Target: SRPBCC domain-containing protein from Brevibacterium

Target sequence: MPLNSLQATNSLLRLEWTVAVPPTRTWGLLTEETYLKQWLGKLEQGTVSPEGSFDVDHGDGYKCSSSVLGFATGRTLRYTWKFPDEPTTEVSWELSPVSEGTKLKLDHSGLSDLIDSYRDGWPVHLTYLEAAALGTPLPSTMFWNLHSTFARLSPEK

Starting minibinder sequence: SVTEEEAKEEYEEYERAYFAIIRLADFFGIDPERFRKVLQKKLKESLKKKVEEAYEKGEFKDKEATAKVIQDIKDKAFDEALKEVKEEEEEEQ

All complexes described here were modelled, and the binding outcomes are predictions from those models rather than measurements.

## Step 1: L24P and E84Q

In the starting binder, L24 on helix 1 lay against target W17 and F150, while E84 on helix 3 had no lasting contact. With L24P and E84Q, the design ranked far worse, so the start remained the running best. P24 kept only target F150, and binder I21 and F27 lost contacts too. Proline lacks the backbone NH that a helix relies on and probably distorted helix 1, though it was not tested alone.

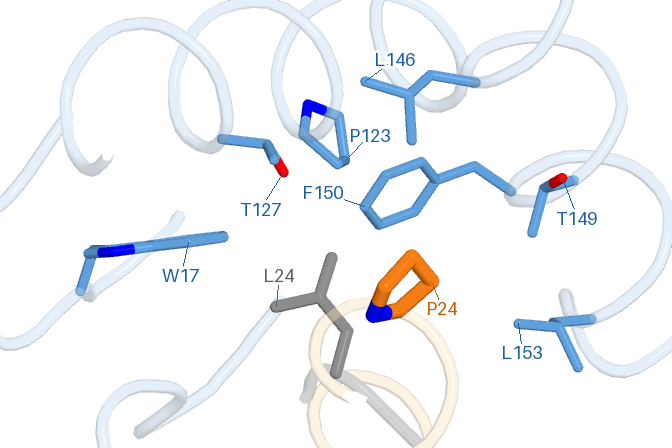
L24P with target W17, F150 and nearby residues, showing the old side chain in gray, the new one in orange and the target in blue. These views use one predicted model apiece and draw its polar contacts as dashes; the text counts only contacts that most of the models share.

## Step 2: F27Y

F27Y added a hydroxyl to the binder ring that rested on target L3, N4, S5 and L6. The prediction hardly moved, and the mutation was not kept. Y27 held those contacts, reached target M1 and hydrogen-bonded to the backbone of L6. The new bond may only have repaid the cost of taking the hydroxyl out of water.

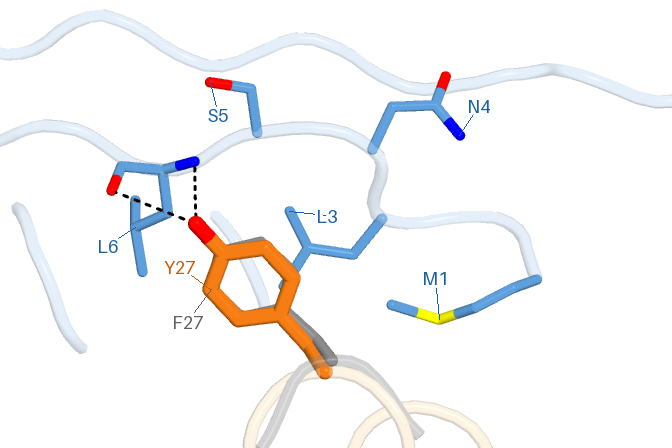
F27Y beside target M1 and L3 through L6.

## Step 3: E13I and F27L

E13I replaced a glutamate touching target P139, and F27L removed the ring lying along target L3 through L6. The pair ranked about level with the running best and was dropped. I13 still met target P139, while L27 kept only L3 and S5. New contacts, from binder R16 to target T136 and binder L24 to target L3, may have compensated.

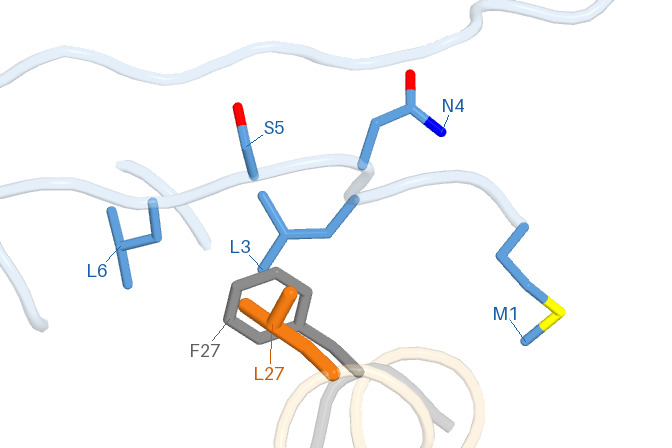
F27L beside target M1 and L3 through L6.

## Step 4: E10M

E10M changed a helix 1 glutamate that had no stable contact with the target. It came out ahead in the prediction and became the running best. M10 made no stable contact either, so the contacts do not explain the gain. Removing a charge from a glutamate-rich stretch may have steadied the helix.

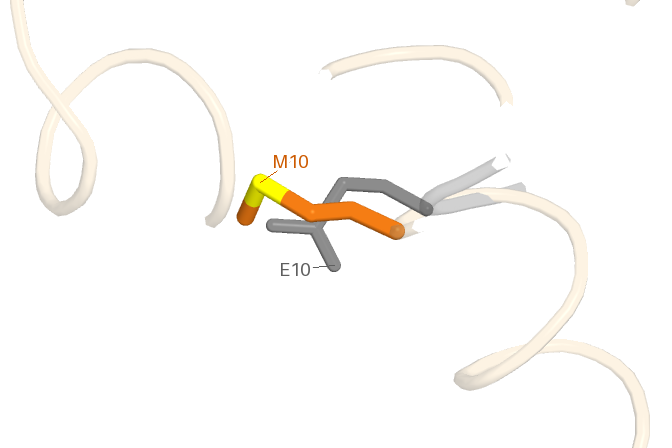
E10M, with no target residue close enough to draw.

## Step 5: Q71M and E89Q

Q71M and E89Q both fell on helix 3. Binder Q71 had touched target M142 and N145, hydrogen-bonding to the latter, while E89 had no regular partner. The design was predicted to bind more tightly, and both mutations were carried forward. M71 kept both neighbours without the hydrogen bond, and Q89 stayed unengaged. A nonpolar side chain may suit target M142 better, but neither mutation was isolated.

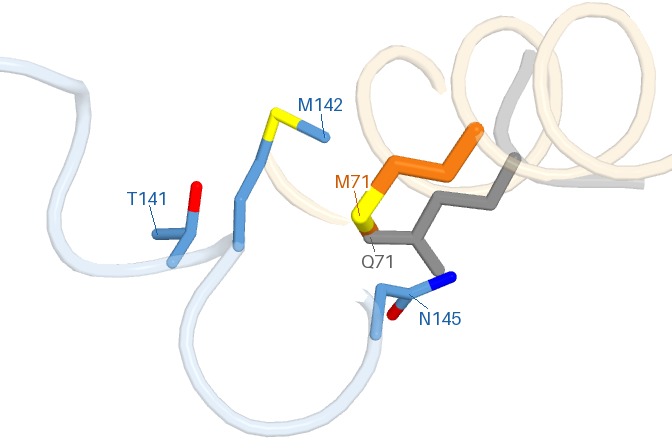
Q71M with target T141, M142 and N145.

## Step 6: A20V and F27L

A20V enlarged an alanine that grazed target T127 and L138, and F27L replaced the ring against target M1 and L3 through L6. The pair ranked worse and was discarded. V20 pressed on target T127, L27 met M1, L3 and F150, and binder Y18 gained a hydrogen bond to target N145. Since F27L was tolerated in step 3, suspicion falls on valine, which is bulkier than alanine and less suited to helices, or on the combination.

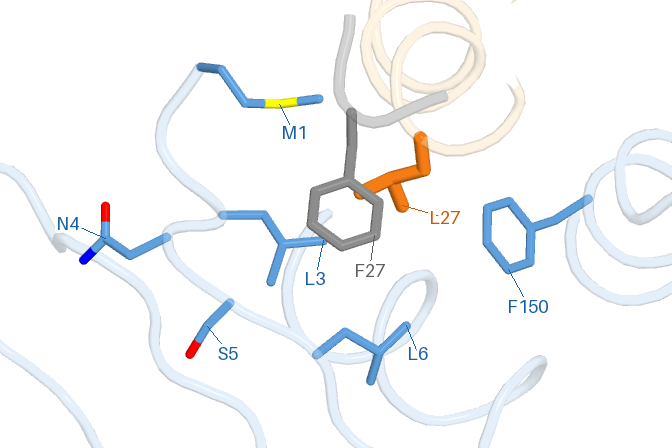
F27L with target M1, L3 through L6 and F150.

## Step 7: A20S

A20S put a small polar side chain where alanine skimmed target T127 and L138. The ranking was essentially unchanged, and alanine stayed. S20 touched the same residues just as lightly, and binder R16 reached target T136. Small size may matter more here than polarity.

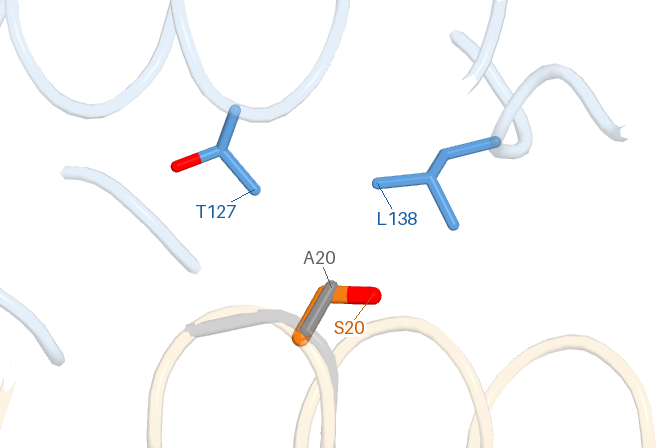
A20S near target T127 and L138.

## Step 8: F27Y

F27Y came up again, now in a binder whose F27 contacted target M1 as well as L3 through L6. It roughly tied with the running best and was not adopted. Y27 again hydrogen-bonded to the target L6 backbone but lost M1, suggesting that the hydroxyl fitted without adding much.

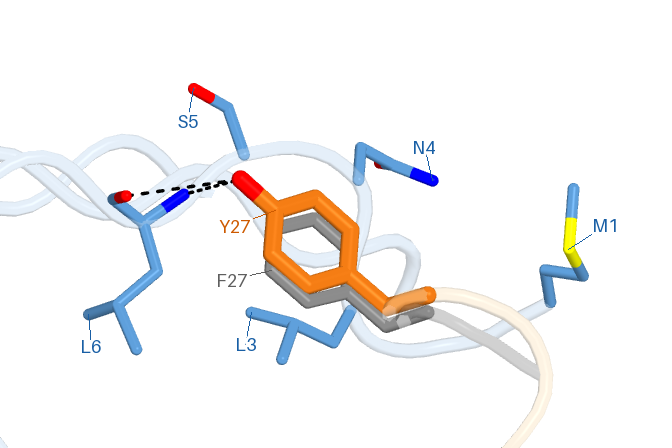
F27Y alongside target M1 and L3 through L6.

## Step 9: F35L and L82R

F35L and L82R altered binder residues near target L153, which F35 brushed from helix 2 and L82 leaned on from helix 3. Predicted binding stayed about the same, and neither was kept. L35 remained marginal, while R82 lay against target R152 instead. Added contacts from binder R16, Y18 and A20 may have offset the lost leucine pairing.

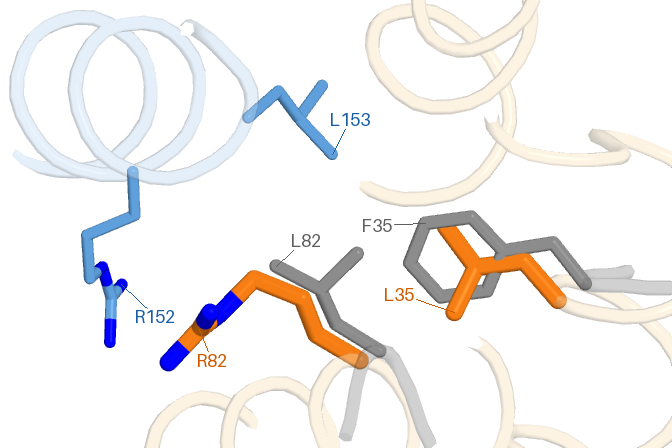
L82R and F35L with target R152 and L153.

## Step 10: A17V and R23L

A17V enlarged an alanine facing target M142 and L146, and R23L removed an arginine that touched target P2 and formed a salt bridge with E130. The design came out behind in the prediction and was dropped. V17 additionally reached target Y128, L138 and P139, whereas L23 only grazed M1. Crowding by valine, loss of the salt bridge or both could have been responsible.

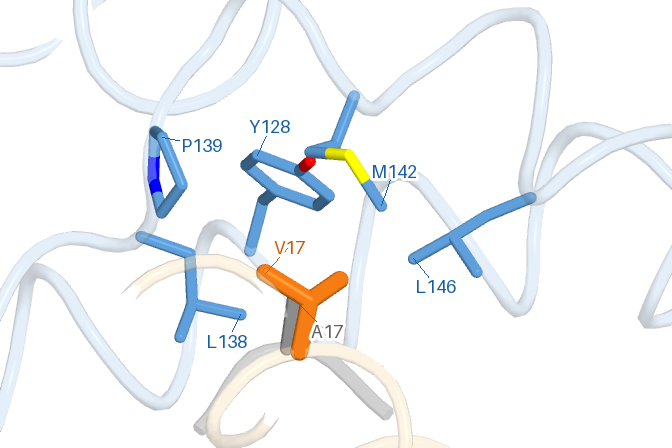
A17V among target Y128, L138, P139, M142 and L146.

## Step 11: Y14Q and R23E

Y14Q replaced a tyrosine that covered target P139 and M142 and hydrogen-bonded to T141. R23E reversed the charge of the arginine at target P2 and E130. The pair ranked on a par with the running best and was set aside. Q14 kept only target M142, E23 had no lasting partner, and binder Y18 gained target T149. The salt bridge thus looked dispensable, which points toward valine as the problem in step 10.

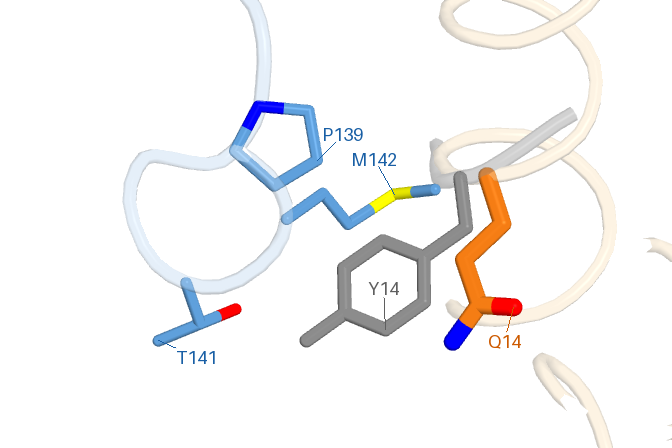
Y14Q with target P139, T141 and M142.

## Step 12: I21M

I21M put a longer, flexible side chain where isoleucine met target L146. It made no appreciable difference to the prediction and was not retained. M21 also reached target T149 and F150, but binder A25 lost target L153, so the changes may have cancelled.

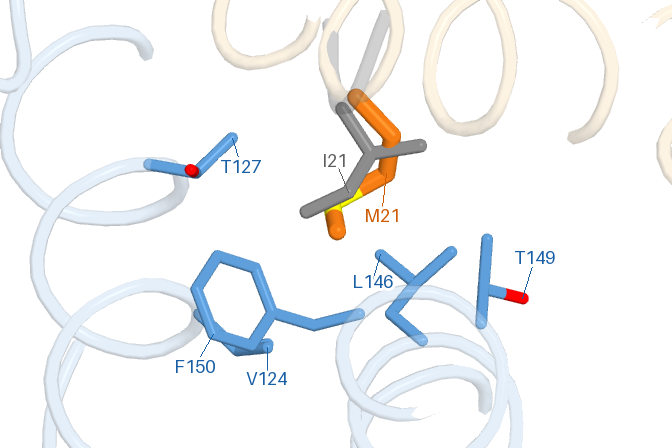
I21M among target V124, T127, L146, T149 and F150.

## Step 13: F78Y

F78Y added a hydroxyl to the helix 3 ring resting on target T149. The design ranked much as before, so phenylalanine stayed. Y78 preserved that contact and hydrogen-bonded to the same residue's backbone. As at binder position 27, the bond may simply have replaced one to water.

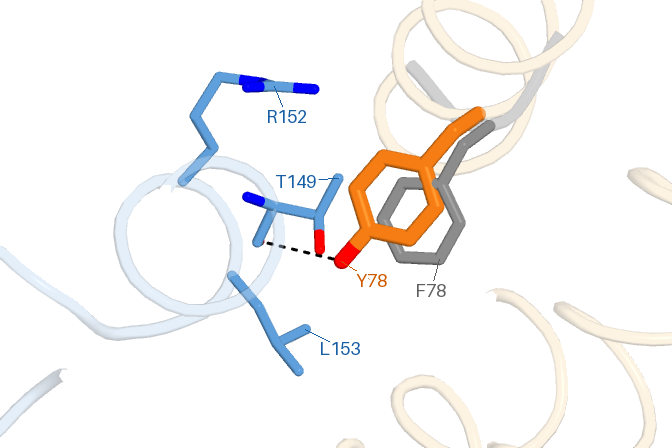
F78Y with target T149, R152 and L153.

## Step 14: A17G

A17G removed the methyl group that sat against target M142 and L146. The design ranked better and became the running best. G17 only skimmed target L138, M142 and L146, but binder R16, I21 and L24 gained contacts with target T136, T149 and P2, respectively. Binder D75 lost its salt bridge to target R152. Although glycine usually destabilizes helices, here it may have let helix 1 settle closer to the target.

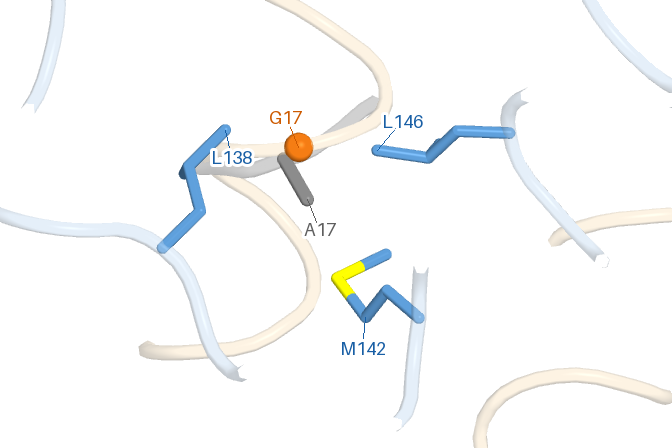
A17G facing target L138, M142 and L146.

## Step 15: E15A and Y55F

E15A on helix 1 and Y55F on helix 2 changed residues with no persistent target contact. The prediction was about even, and neither was carried forward. The new side chains did not engage the target either, which probably explains the lack of effect.

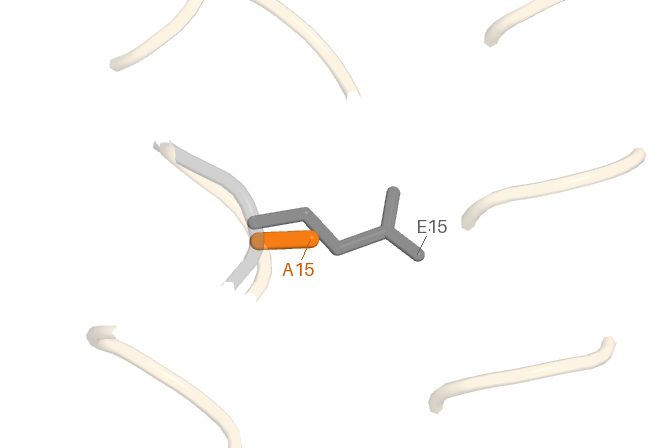
E15A, with no target residue near enough to show.

## Step 16: R23Q

R23Q neutralized the binder residue that touched target P2 and paired with E130. The variant was predicted to bind about as tightly as the running best, which kept its arginine. Q23 held target P2 without the salt bridge, while binder I21 gained target F150 and binder F78 gained target L153. Again the charge pair seemed to be replaceable.

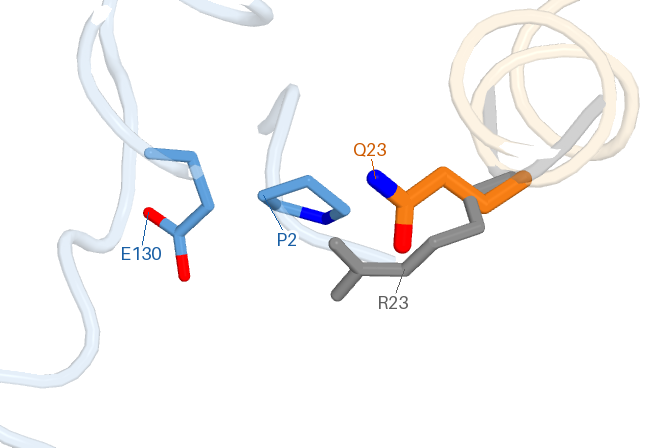
R23Q with target P2 and E130.

## Step 17: I21H and F28R

I21H and F28R made two hydrophobic binder positions polar. I21 had contacted target L146 and T149, and F28 had nestled against target F150, L153, S154 and P155. The design fell far behind in the prediction and was rejected.

The binder shifted on the target. H21 hydrogen-bonded to target T127 and the P123 backbone, while R28 bonded to the target R152 backbone and formed a salt bridge with E156. Binder E13 lost target P139. The new polar bonds probably could not replace the hydrophobic packing, though the mutations' effects cannot be separated.

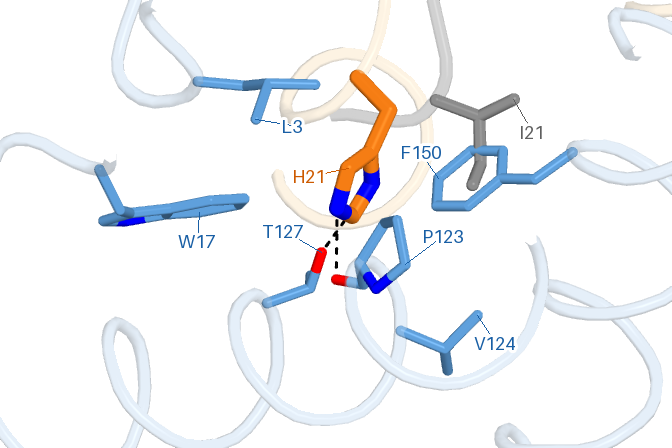
I21H, with the old binder laid onto the new pose, near target W17, P123, T127 and F150.

## Step 18: G17A and Y18F

G17A restored the methyl where glycine lightly met target L138, M142 and L146, and Y18F removed the hydroxyl from a ring against target M142 and L146. The pair was predicted to bind far more weakly and was not kept. A17 touched target M142 and F18 touched M142 and T149, so neither held L146. Binder D75 regained its salt bridge to target R152 but lost its hydrogen bond to N145. Undoing step 14 probably explains part of the loss, and Y18F may have deepened it.

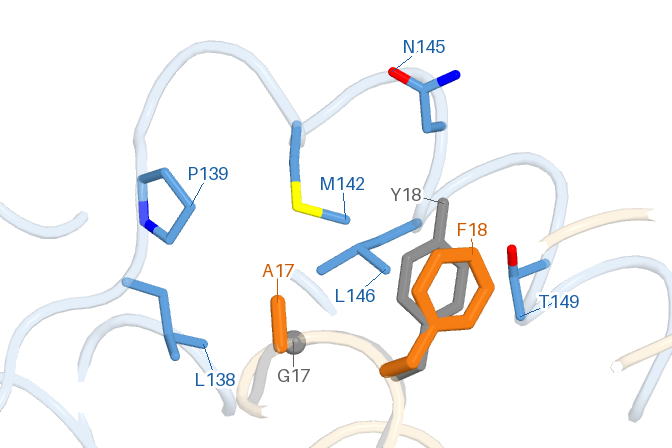
Y18F and G17A with target M142, N145, L146, T149 and their neighbours.

## The final design and what the target favors

The best design overall came from step 14. It carried E10M, A17G, Q71M and E89Q, ranked far better than the start and had a confidently predicted interface.

Final sequence: SVTEEEAKEMYEEYERGYFAIIRLADFFGIDPERFRKVLQKKLKESLKKKVEEAYEKGEFKDKEATAKVIMDIKDKAFDEALKEVKEEQEEEQ

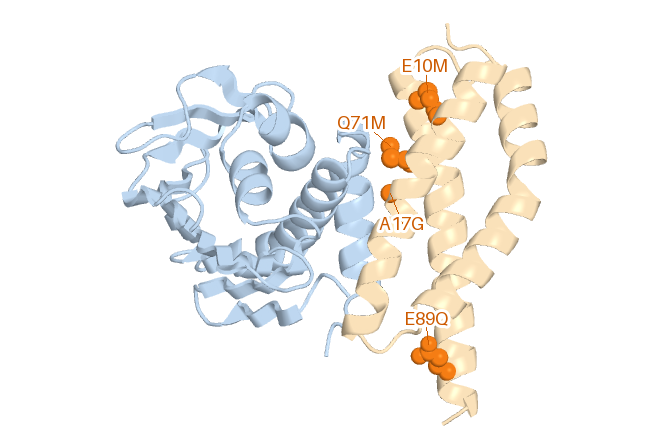
The final complex, with the target pale blue, the binder pale orange and side chains that differ from the start as orange spheres.

The predictions favor a largely hydrophobic face on binder helix 1: Y18 and I21 against target M142, L146 and T149, L24 against target W17 and F150, and F28 against target F150 and L153 through P155. Binder position 27 covers the target's N-terminal segment about equally well with phenylalanine or tyrosine, and position 21 accepts methionine. Small residues are favored within this face, with glycine at 17 and alanine or serine at 20.

On binder helix 3, M71 meets target M142, an aromatic ring at 78 meets target T149, and D75 and D79 make polar bonds to target N145 and R152. Away from the contacts, methionine is favored over glutamate at binder position 10.

The predictions give little reward for extra hydroxyl hydrogen bonds or for the salt bridge to target E130. They argue against proline at binder position 24, valine at 17 or 20, polar replacements at 21 and 28, and possibly loss of the Y18 hydroxyl, although each of these warnings rests on paired mutations.